Shaping an antibody Fv against a bacterial TfoX N-terminal domain-containing protein

The target is a bacterial TfoX N-terminal domain-containing protein, possibly just one domain of it, with this sequence: MTHSEILADRIRQALAHLFSVKEQKMIGGHSFMVNGKLCVGVYGSGDMLLRCDPKETDELLTRKGARWAEMNGKPMAKGWVLISSEGLTSQKDFDDWIGVALDFNRKRSQ

The starting design is an antibody Fv with a heavy and a light chain: VH: EVQLLESGGGLVQPGGSLRLSCAASGFTFRLHFMSWVRQAPGKGLEWVSTIIRYGYFSYDAESVKGRFTISRDNSKNTLYLQMNSLRAEDTAVYYCAKEESIKVGGRWSDYLGPWGQGTLVTVSS VL: QSALTQPRSVSGSPGQSVTISCTGTRSDIGSLNDFSWYQQHPGKAPKVIIYDVSKRASGVPDRFSGSKSGNTASLTISGLQAEDEADYYCSAAGDKDWLFGGGTKVTVL

Here is the predicted structure of the unmutated complex.
Amino acid sequence: MTHSEILADRIRQALAHLFSVKEQKMIGGHSFMVNGKLCVGVYGSGDMLLRCDPKETDELLTRKGARWAEMNGKPMAKGWVLISSEGLTSQKDFDDWIGVALDFNRKRSQ
Amino acid sequence: EVQLLESGGGLVQPGGSLRLSCAASGFTFRLHFMSWVRQAPGKGLEWVSTIIRYGYFSYDAESVKGRFTISRDNSKNTLYLQMNSLRAEDTAVYYCAKEESIKVGGRWSDYLGPWGQGTLVTVSS
Amino acid sequence: QSALTQPRSVSGSPGQSVTISCTGTRSDIGSLNDFSWYQQHPGKAPKVIIYDVSKRASGVPDRFSGSKSGNTASLTISGLQAEDEADYYCSAAGDKDWLFGGGTKVTVL
């Protein structure tokens, strides 16, 4: 399995307890939609892309493995964070980033 | 000046329950993993449980799994440990600890600190 | 049972050096670089003294040093002083848990 497929499996398992998860594959990515909204995805060769609160983006970028998400070499708007493999190595670090994305997803669904 | 203050310890019979609290101040509580670590009288340190940010996931030692539940209230800067089905071997001082994550020389490192002064739980008939 | 093995006690005279070993027994311990050491005086909470194998925590005297070789982390206290008499615990961050050694009592003769 590729690094991207391994990460997608990890994300799928982490979201298995939810009722409203749909996956969407596209060129260069693999998205997990929760409650009809993009929650997390696999980007490039195995980085995790997540949606977060735009107001929390600068603070989240100070944490292990987090970097500004880019499209065509340019930074995306606040509310997106890319997590490298360094930030996903341990189970608790991985779960923490899933929790950030789920927290924002819940806010958007209320 | 980070401060962690545990409370809720006491004497309880086997099979009983207690709820420990840890009041936190001096740091942005919601941004840190928090742990409980215990120490039986005359014994070493034993990790009990850890909770990540926002409380979506938590992890327990096998010795307490199914009996203890870690939780947090980020609006009150408070960490909790609900202890059910207590046994004599749960007798210990229970410490609340903040997980620190720090980048040094381009590499990330984690450690537990600071710690509270602990609260004593005694399980005895 | 502890996944990290430490000697039960070590002793030294003032001014001497003592070294505490900490050896991992799980297969994943040797690949980790995230070892830490905690000092605990009687009746007090533990306090971190070394993290990232060899980095001293703020306020820790430079007579405390840490190193690692393979599955074994080491804490050395040089220039031993009376206040160094305490219990010392090594620790490693696991995948979702924290591992502690059984602790080593340092006695200053």

All structures and binding outcomes here are computed, not measured. Residues are numbered sequentially along each chain, not by an antibody scheme.

The heavy chain makes most of the starting interface. Its CDR-H2 lies along a target helix running from Q91 to R106, where heavy R53 forms a salt bridge with target D96 and heavy Y59 hydrogen-bonds to target D95. In CDR-H3, heavy E99 and D110 pair with target K92 and K64, respectively. Heavy L31 rests against target E59, and light D95 grips the backbone at target Q91 and K92. Each variant adds one mutation to the incumbent, the best design up to that point, and is compared with it.

What does heavy S101T do in CDR-H3?

Result: The prediction is essentially unchanged, and the starting design remains the incumbent. Serine only grazes target R63 and K64, and threonine, with its extra methyl group, makes no lasting contact. There seems to be little at stake in either side chain.

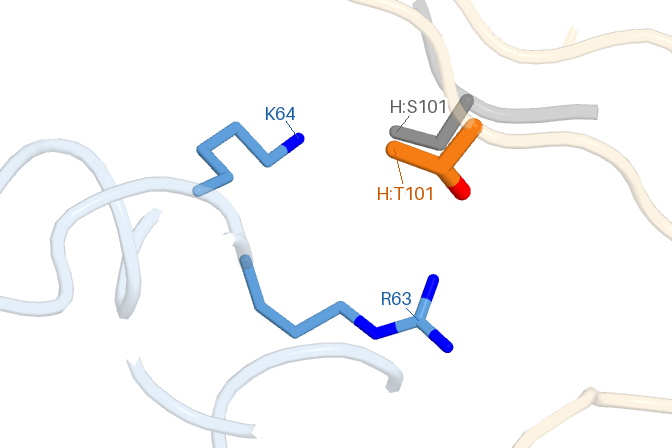
Heavy S101T near target R63 and K64, with the old side chain in gray, the new one in orange and target residues in blue. In every panel, a dashed line is a polar contact in that particular model; the description keeps to bonds found in a majority of the models.

How does heavy R53N fare in CDR-H2?

Result: It comes out behind in the prediction and is dropped. Arginine forms a salt bridge with target D96, although it sits near the like charge of target R63. Asparagine still touches and hydrogen-bonds to D96, but it is neutral, and heavy L31 also loses its backbone hydrogen bond to R63. The charge pairing appears to be worth more than relief from the nearby repulsion.

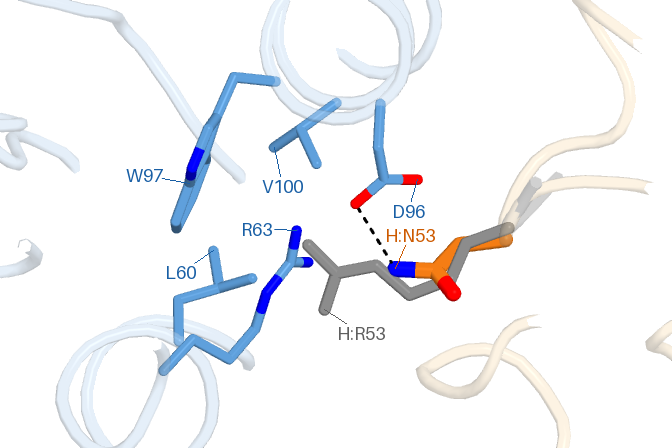
Heavy R53N with target L60, R63, D96, W97 and V100.

Elsewhere in CDR-H2, what happens with heavy Y59W?

Result: The mutation is expected to reduce affinity sharply, so it is not kept. Tyrosine lies against target K92 and D95 and hydrogen-bonds to D95. With tryptophan, the complex cannot be modelled reliably, leaving no new contacts to inspect. The larger ring system may be unable to reproduce tyrosine's fit.

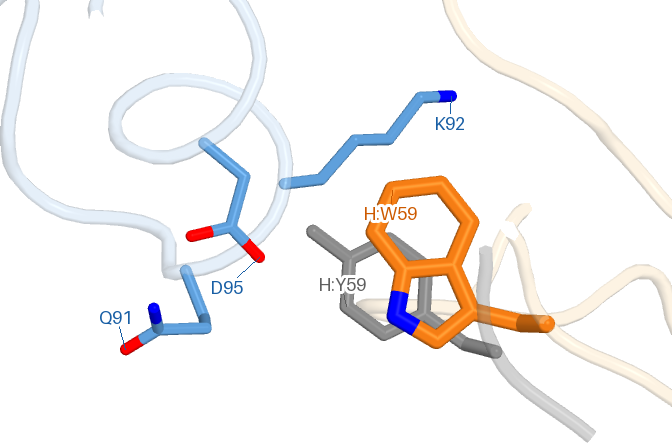
Heavy Y59W with target Q91, K92 and D95.

And heavy Y59L?

Result: This variant falls far behind in the prediction and is discarded. Leucine is hydrophobic, but it has neither a flat ring to lay against target K92 nor a group that can hydrogen-bond to D95. Its placement on the target is too uncertain to interpret.

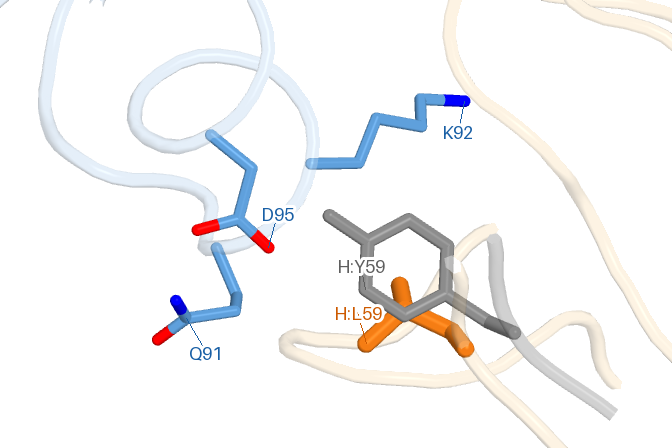
Heavy Y59L beside target Q91, K92 and D95.

What about heavy Y59N?

Result: A large loss of affinity is predicted, and tyrosine stays. Asparagine can donate hydrogen bonds but is much shorter, and again no trustworthy arrangement emerges. Taken together, the replacements suggest that this site needs tyrosine's combination of shape, reach and hydrogen bonding to target D95, though they do not separate those contributions.

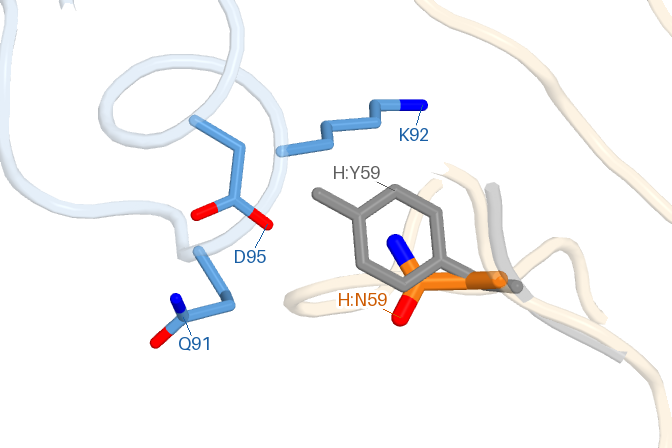
Heavy Y59N alongside target Q91, K92 and D95.

In CDR-H1, what is the effect of heavy F33M?

Result: It is expected to enhance affinity, and this variant becomes the incumbent. Phenylalanine and methionine both lie against target K92 and D96, so the contacts do not explain the gain. A flexible chain may settle between these charged residues more easily than a benzene ring does.

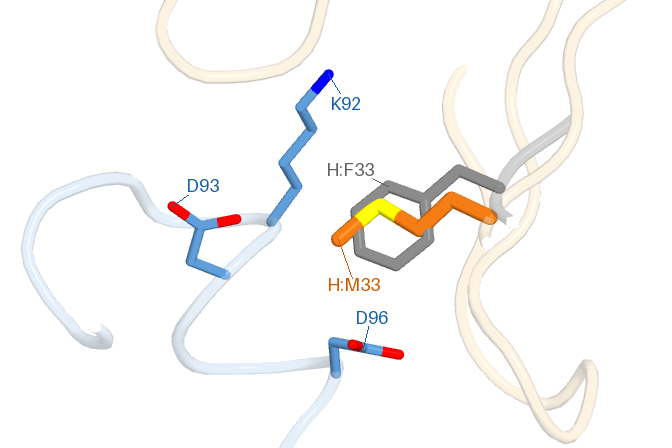
Heavy F33M with target K92, D93 and D96.

Where does heavy D110W, in CDR-H3, leave the design?

Result: It comes out far behind in the prediction and is set aside. Aspartate forms a salt bridge with target K64 while sitting near the like charge of target D93. Tryptophan touches K64 but cannot pair with its charge. Heavy W108 gains contact with target T62, yet the incumbent's links from heavy R30 to target E59, heavy H32 to target R63 and heavy R53 to target W97 disappear. The lost salt bridge and the added bulk could both contribute.

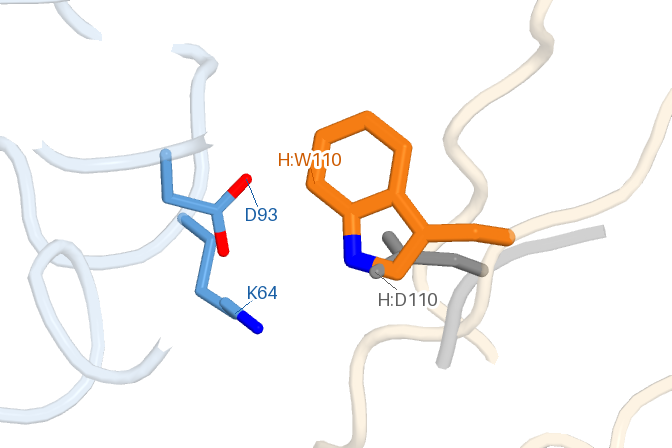
Heavy D110W with target K64 and D93.

Back in CDR-H2, what follows from heavy R53L?

Result: Predicted affinity drops steeply, and arginine is retained. Leucine keeps the backbone hydrogen bond and side-chain contact with target D96, but loses the salt bridge and the reach to target W97. Heavy I52 picks up target D95, while heavy H32 loses its hydrogen bond to target R63. Both neutral replacements thus point to a need for a long, positive side chain here.

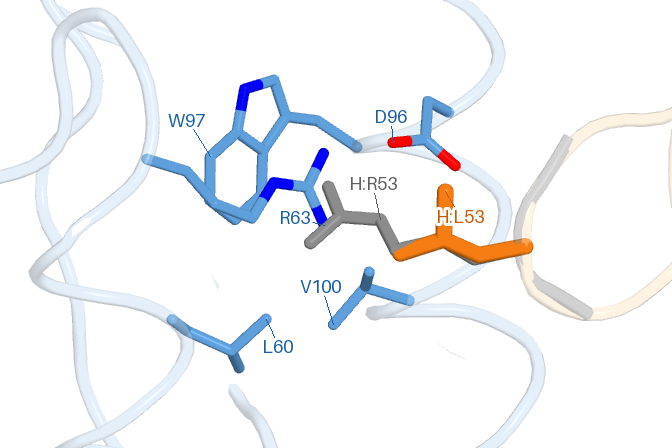
Heavy R53L among target L60, R63, D96, W97 and V100.

How does heavy M33H compare in CDR-H1?

Result: The two are about level in the prediction, so methionine stays. Histidine touches the same target residues, K92 and D96, although neighboring heavy R30 and L31 let go of target E59 and heavy H32 loses its bond to target R63. Since this polar ring does about as well as methionine, flexibility alone is unlikely to explain the advantage over phenylalanine. Slightly smaller size may matter.

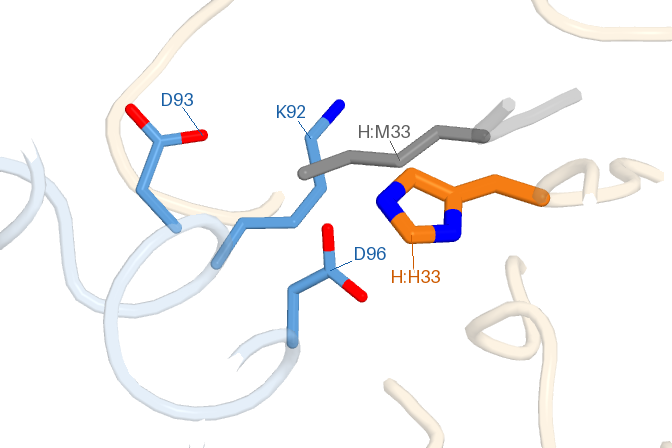
Heavy M33H beside target K92, D93 and D96.

What does heavy Y54H bring to CDR-H2?

Result: No real change in affinity is expected, and the incumbent stands. Histidine lies against target V100 and D103, just as tyrosine does in the incumbent. Heavy R53 is no longer close to the like charge of target R63, without evident benefit. A smaller ring seems enough to cover this patch.

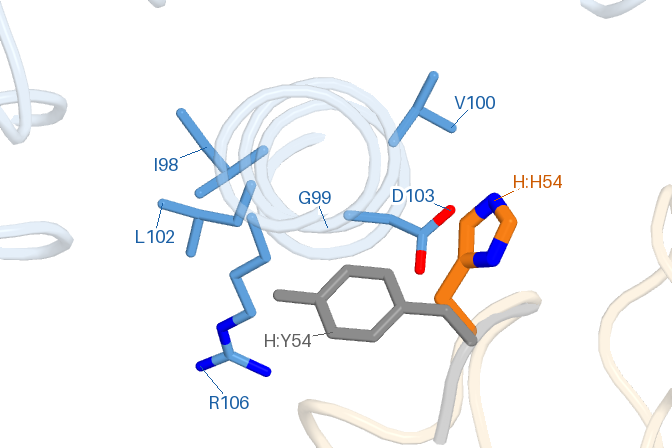
Heavy Y54H with target residues including G99, V100 and D103.

Two positions earlier, what comes of heavy I52T?

Result: This variant comes out ahead in the prediction and takes over as incumbent, carrying heavy M33 with it. Both side chains touch target D96, and the only addition elsewhere is a like-charge approach of heavy E99 to target D93, so the contacts offer no explanation. A smaller, more polar side chain may simply suit this acidic surface better.

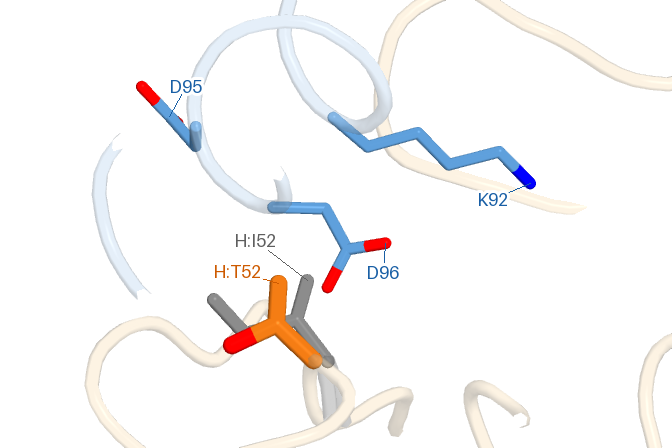
Heavy I52T with target K92, D95 and D96.

Turning to CDR-L3, what does light A93D do?

Result: It draws level in the prediction and is not adopted. Alanine has no persistent contact, whereas aspartate forms a salt bridge with target K92. Light D97 also gains a backbone hydrogen bond to K92, while light D95 loses touch with target S90. Because K92 already pairs with heavy E99, another acidic partner may add little.

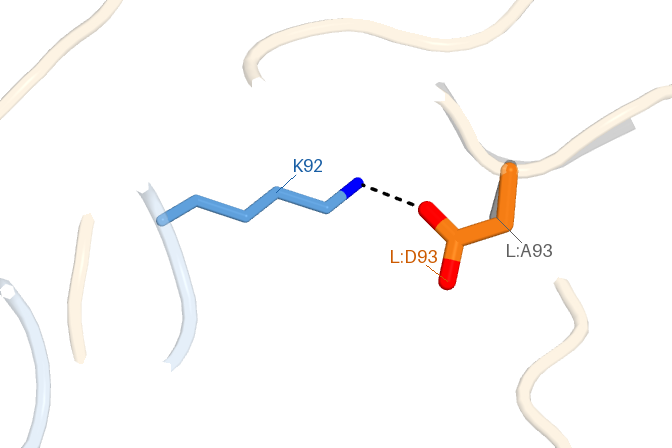
Light A93D with target K92.

How does the design respond to heavy Y54N in CDR-H2?

Result: The mutation is expected to reduce affinity and is left out. In the current incumbent, tyrosine covers target V100 and D103 and hydrogen-bonds to target E56. Asparagine gives these up to touch target G99 and hydrogen-bond to its backbone. Heavy R53 loses target W97 and comes against target R63, which loses its bond to heavy H32. The short, polar side chain probably leaves too much of the helix uncovered.

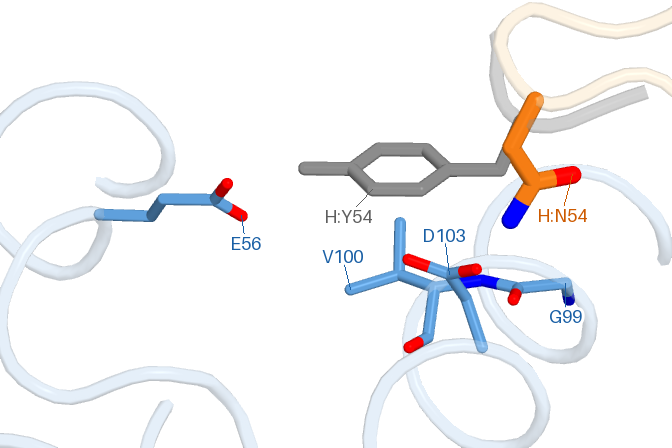
Heavy Y54N with target E56, G99, V100 and D103.

In CDR-L3, what about light K96R?

Result: Predicted affinity holds roughly steady, and lysine remains. Both long, positive side chains rest against target Q91, and nothing else changes at the interface, as befits a conservative swap.

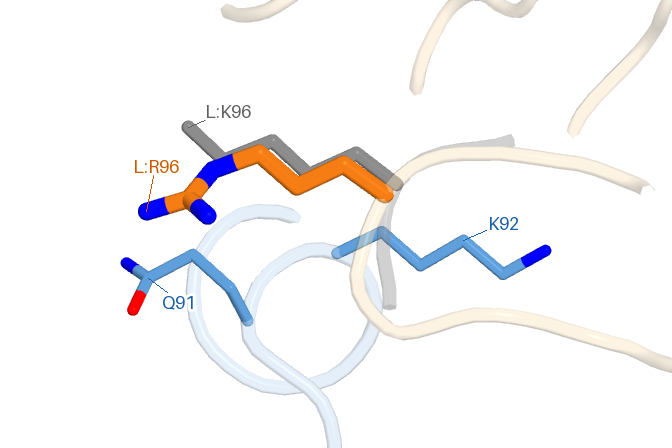
Light K96R with target Q91 and K92.

What happens in CDR-H2 with heavy Y54F?

Result: The prediction scarcely separates it from the incumbent, which stays. Removing the hydroxyl removes the hydrogen bond to target E56, but the ring still covers target V100 and D103. Elsewhere, heavy K103 gains a salt bridge with target E86. Unless that gain masks a loss, the E56 bond appears dispensable.

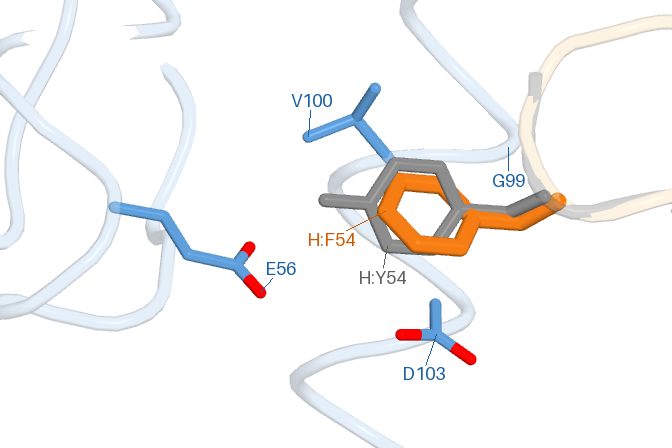
Heavy Y54F beside target E56, G99, V100 and D103.

And how does heavy Y54M fare?

Result: It moves ahead in the prediction and becomes the incumbent. Methionine gives up the bond to target E56 but keeps V100 and D103 and adds G99. Heavy R53 now reaches target V100 and escapes the like charge of target R63, which forms a salt bridge with heavy E100. Heavy S101 settles against target K64. A flexible, nonpolar chain plausibly follows the helix more closely than the rings do, letting nearby residues adjust.

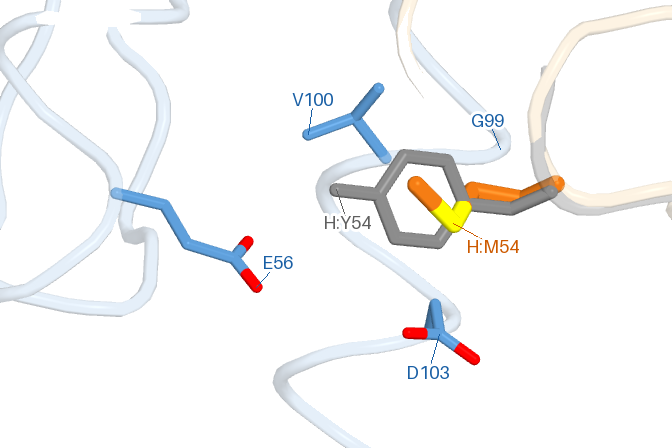
Heavy Y54M among target E56, G99, V100 and D103.

The best design overall combines heavy F33M, I52T and Y54M. It comes out far ahead of the starting design in the prediction, with a confidently modelled interface, and its sequence is: VH: EVQLLESGGGLVQPGGSLRLSCAASGFTFRLHMMSWVRQAPGKGLEWVSTITRMGYFSYDAESVKGRFTISRDNSKNTLYLQMNSLRAEDTAVYYCAKEESIKVGGRWSDYLGPWGQGTLVTVSS VL: QSALTQPRSVSGSPGQSVTISCTGTRSDIGSLNDFSWYQQHPGKAPKVIIYDVSKRASGVPDRFSGSKSGNTASLTISGLQAEDEADYYCSAAGDKDWLFGGGTKVTVL

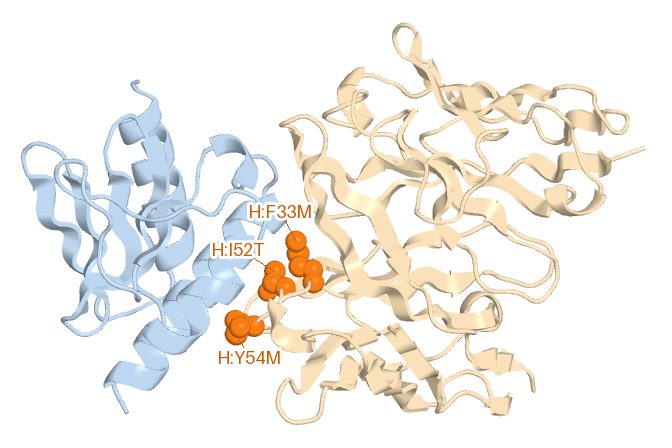
The whole final complex, with the target in pale blue, the binder in pale orange and the side chains that differ from the start as orange spheres.

What, then, does this target want from a binder? The predictions favor keeping tyrosine at heavy 59 against target K92 and D95, arginine at heavy 53 paired with target D96, and aspartate at heavy 110 paired with target K64. Around these anchors they favor modest bulk: methionine or histidine at heavy 33, small, polar threonine at heavy 52, and at heavy 54 a side chain that covers target V100 and D103, preferably methionine. Heavy Y56, F57, E99 and W108 and light D95 also support the modelled interface, though their importance is untested.

The predictions argue against neutralizing heavy R53, replacing heavy Y59 with a bulkier or non-aromatic residue, putting tryptophan at heavy 110, or shortening heavy 54 to asparagine. They show little reward for conservative swaps at heavy 101 and light 96, or for giving target K92 another acidic partner at light 93.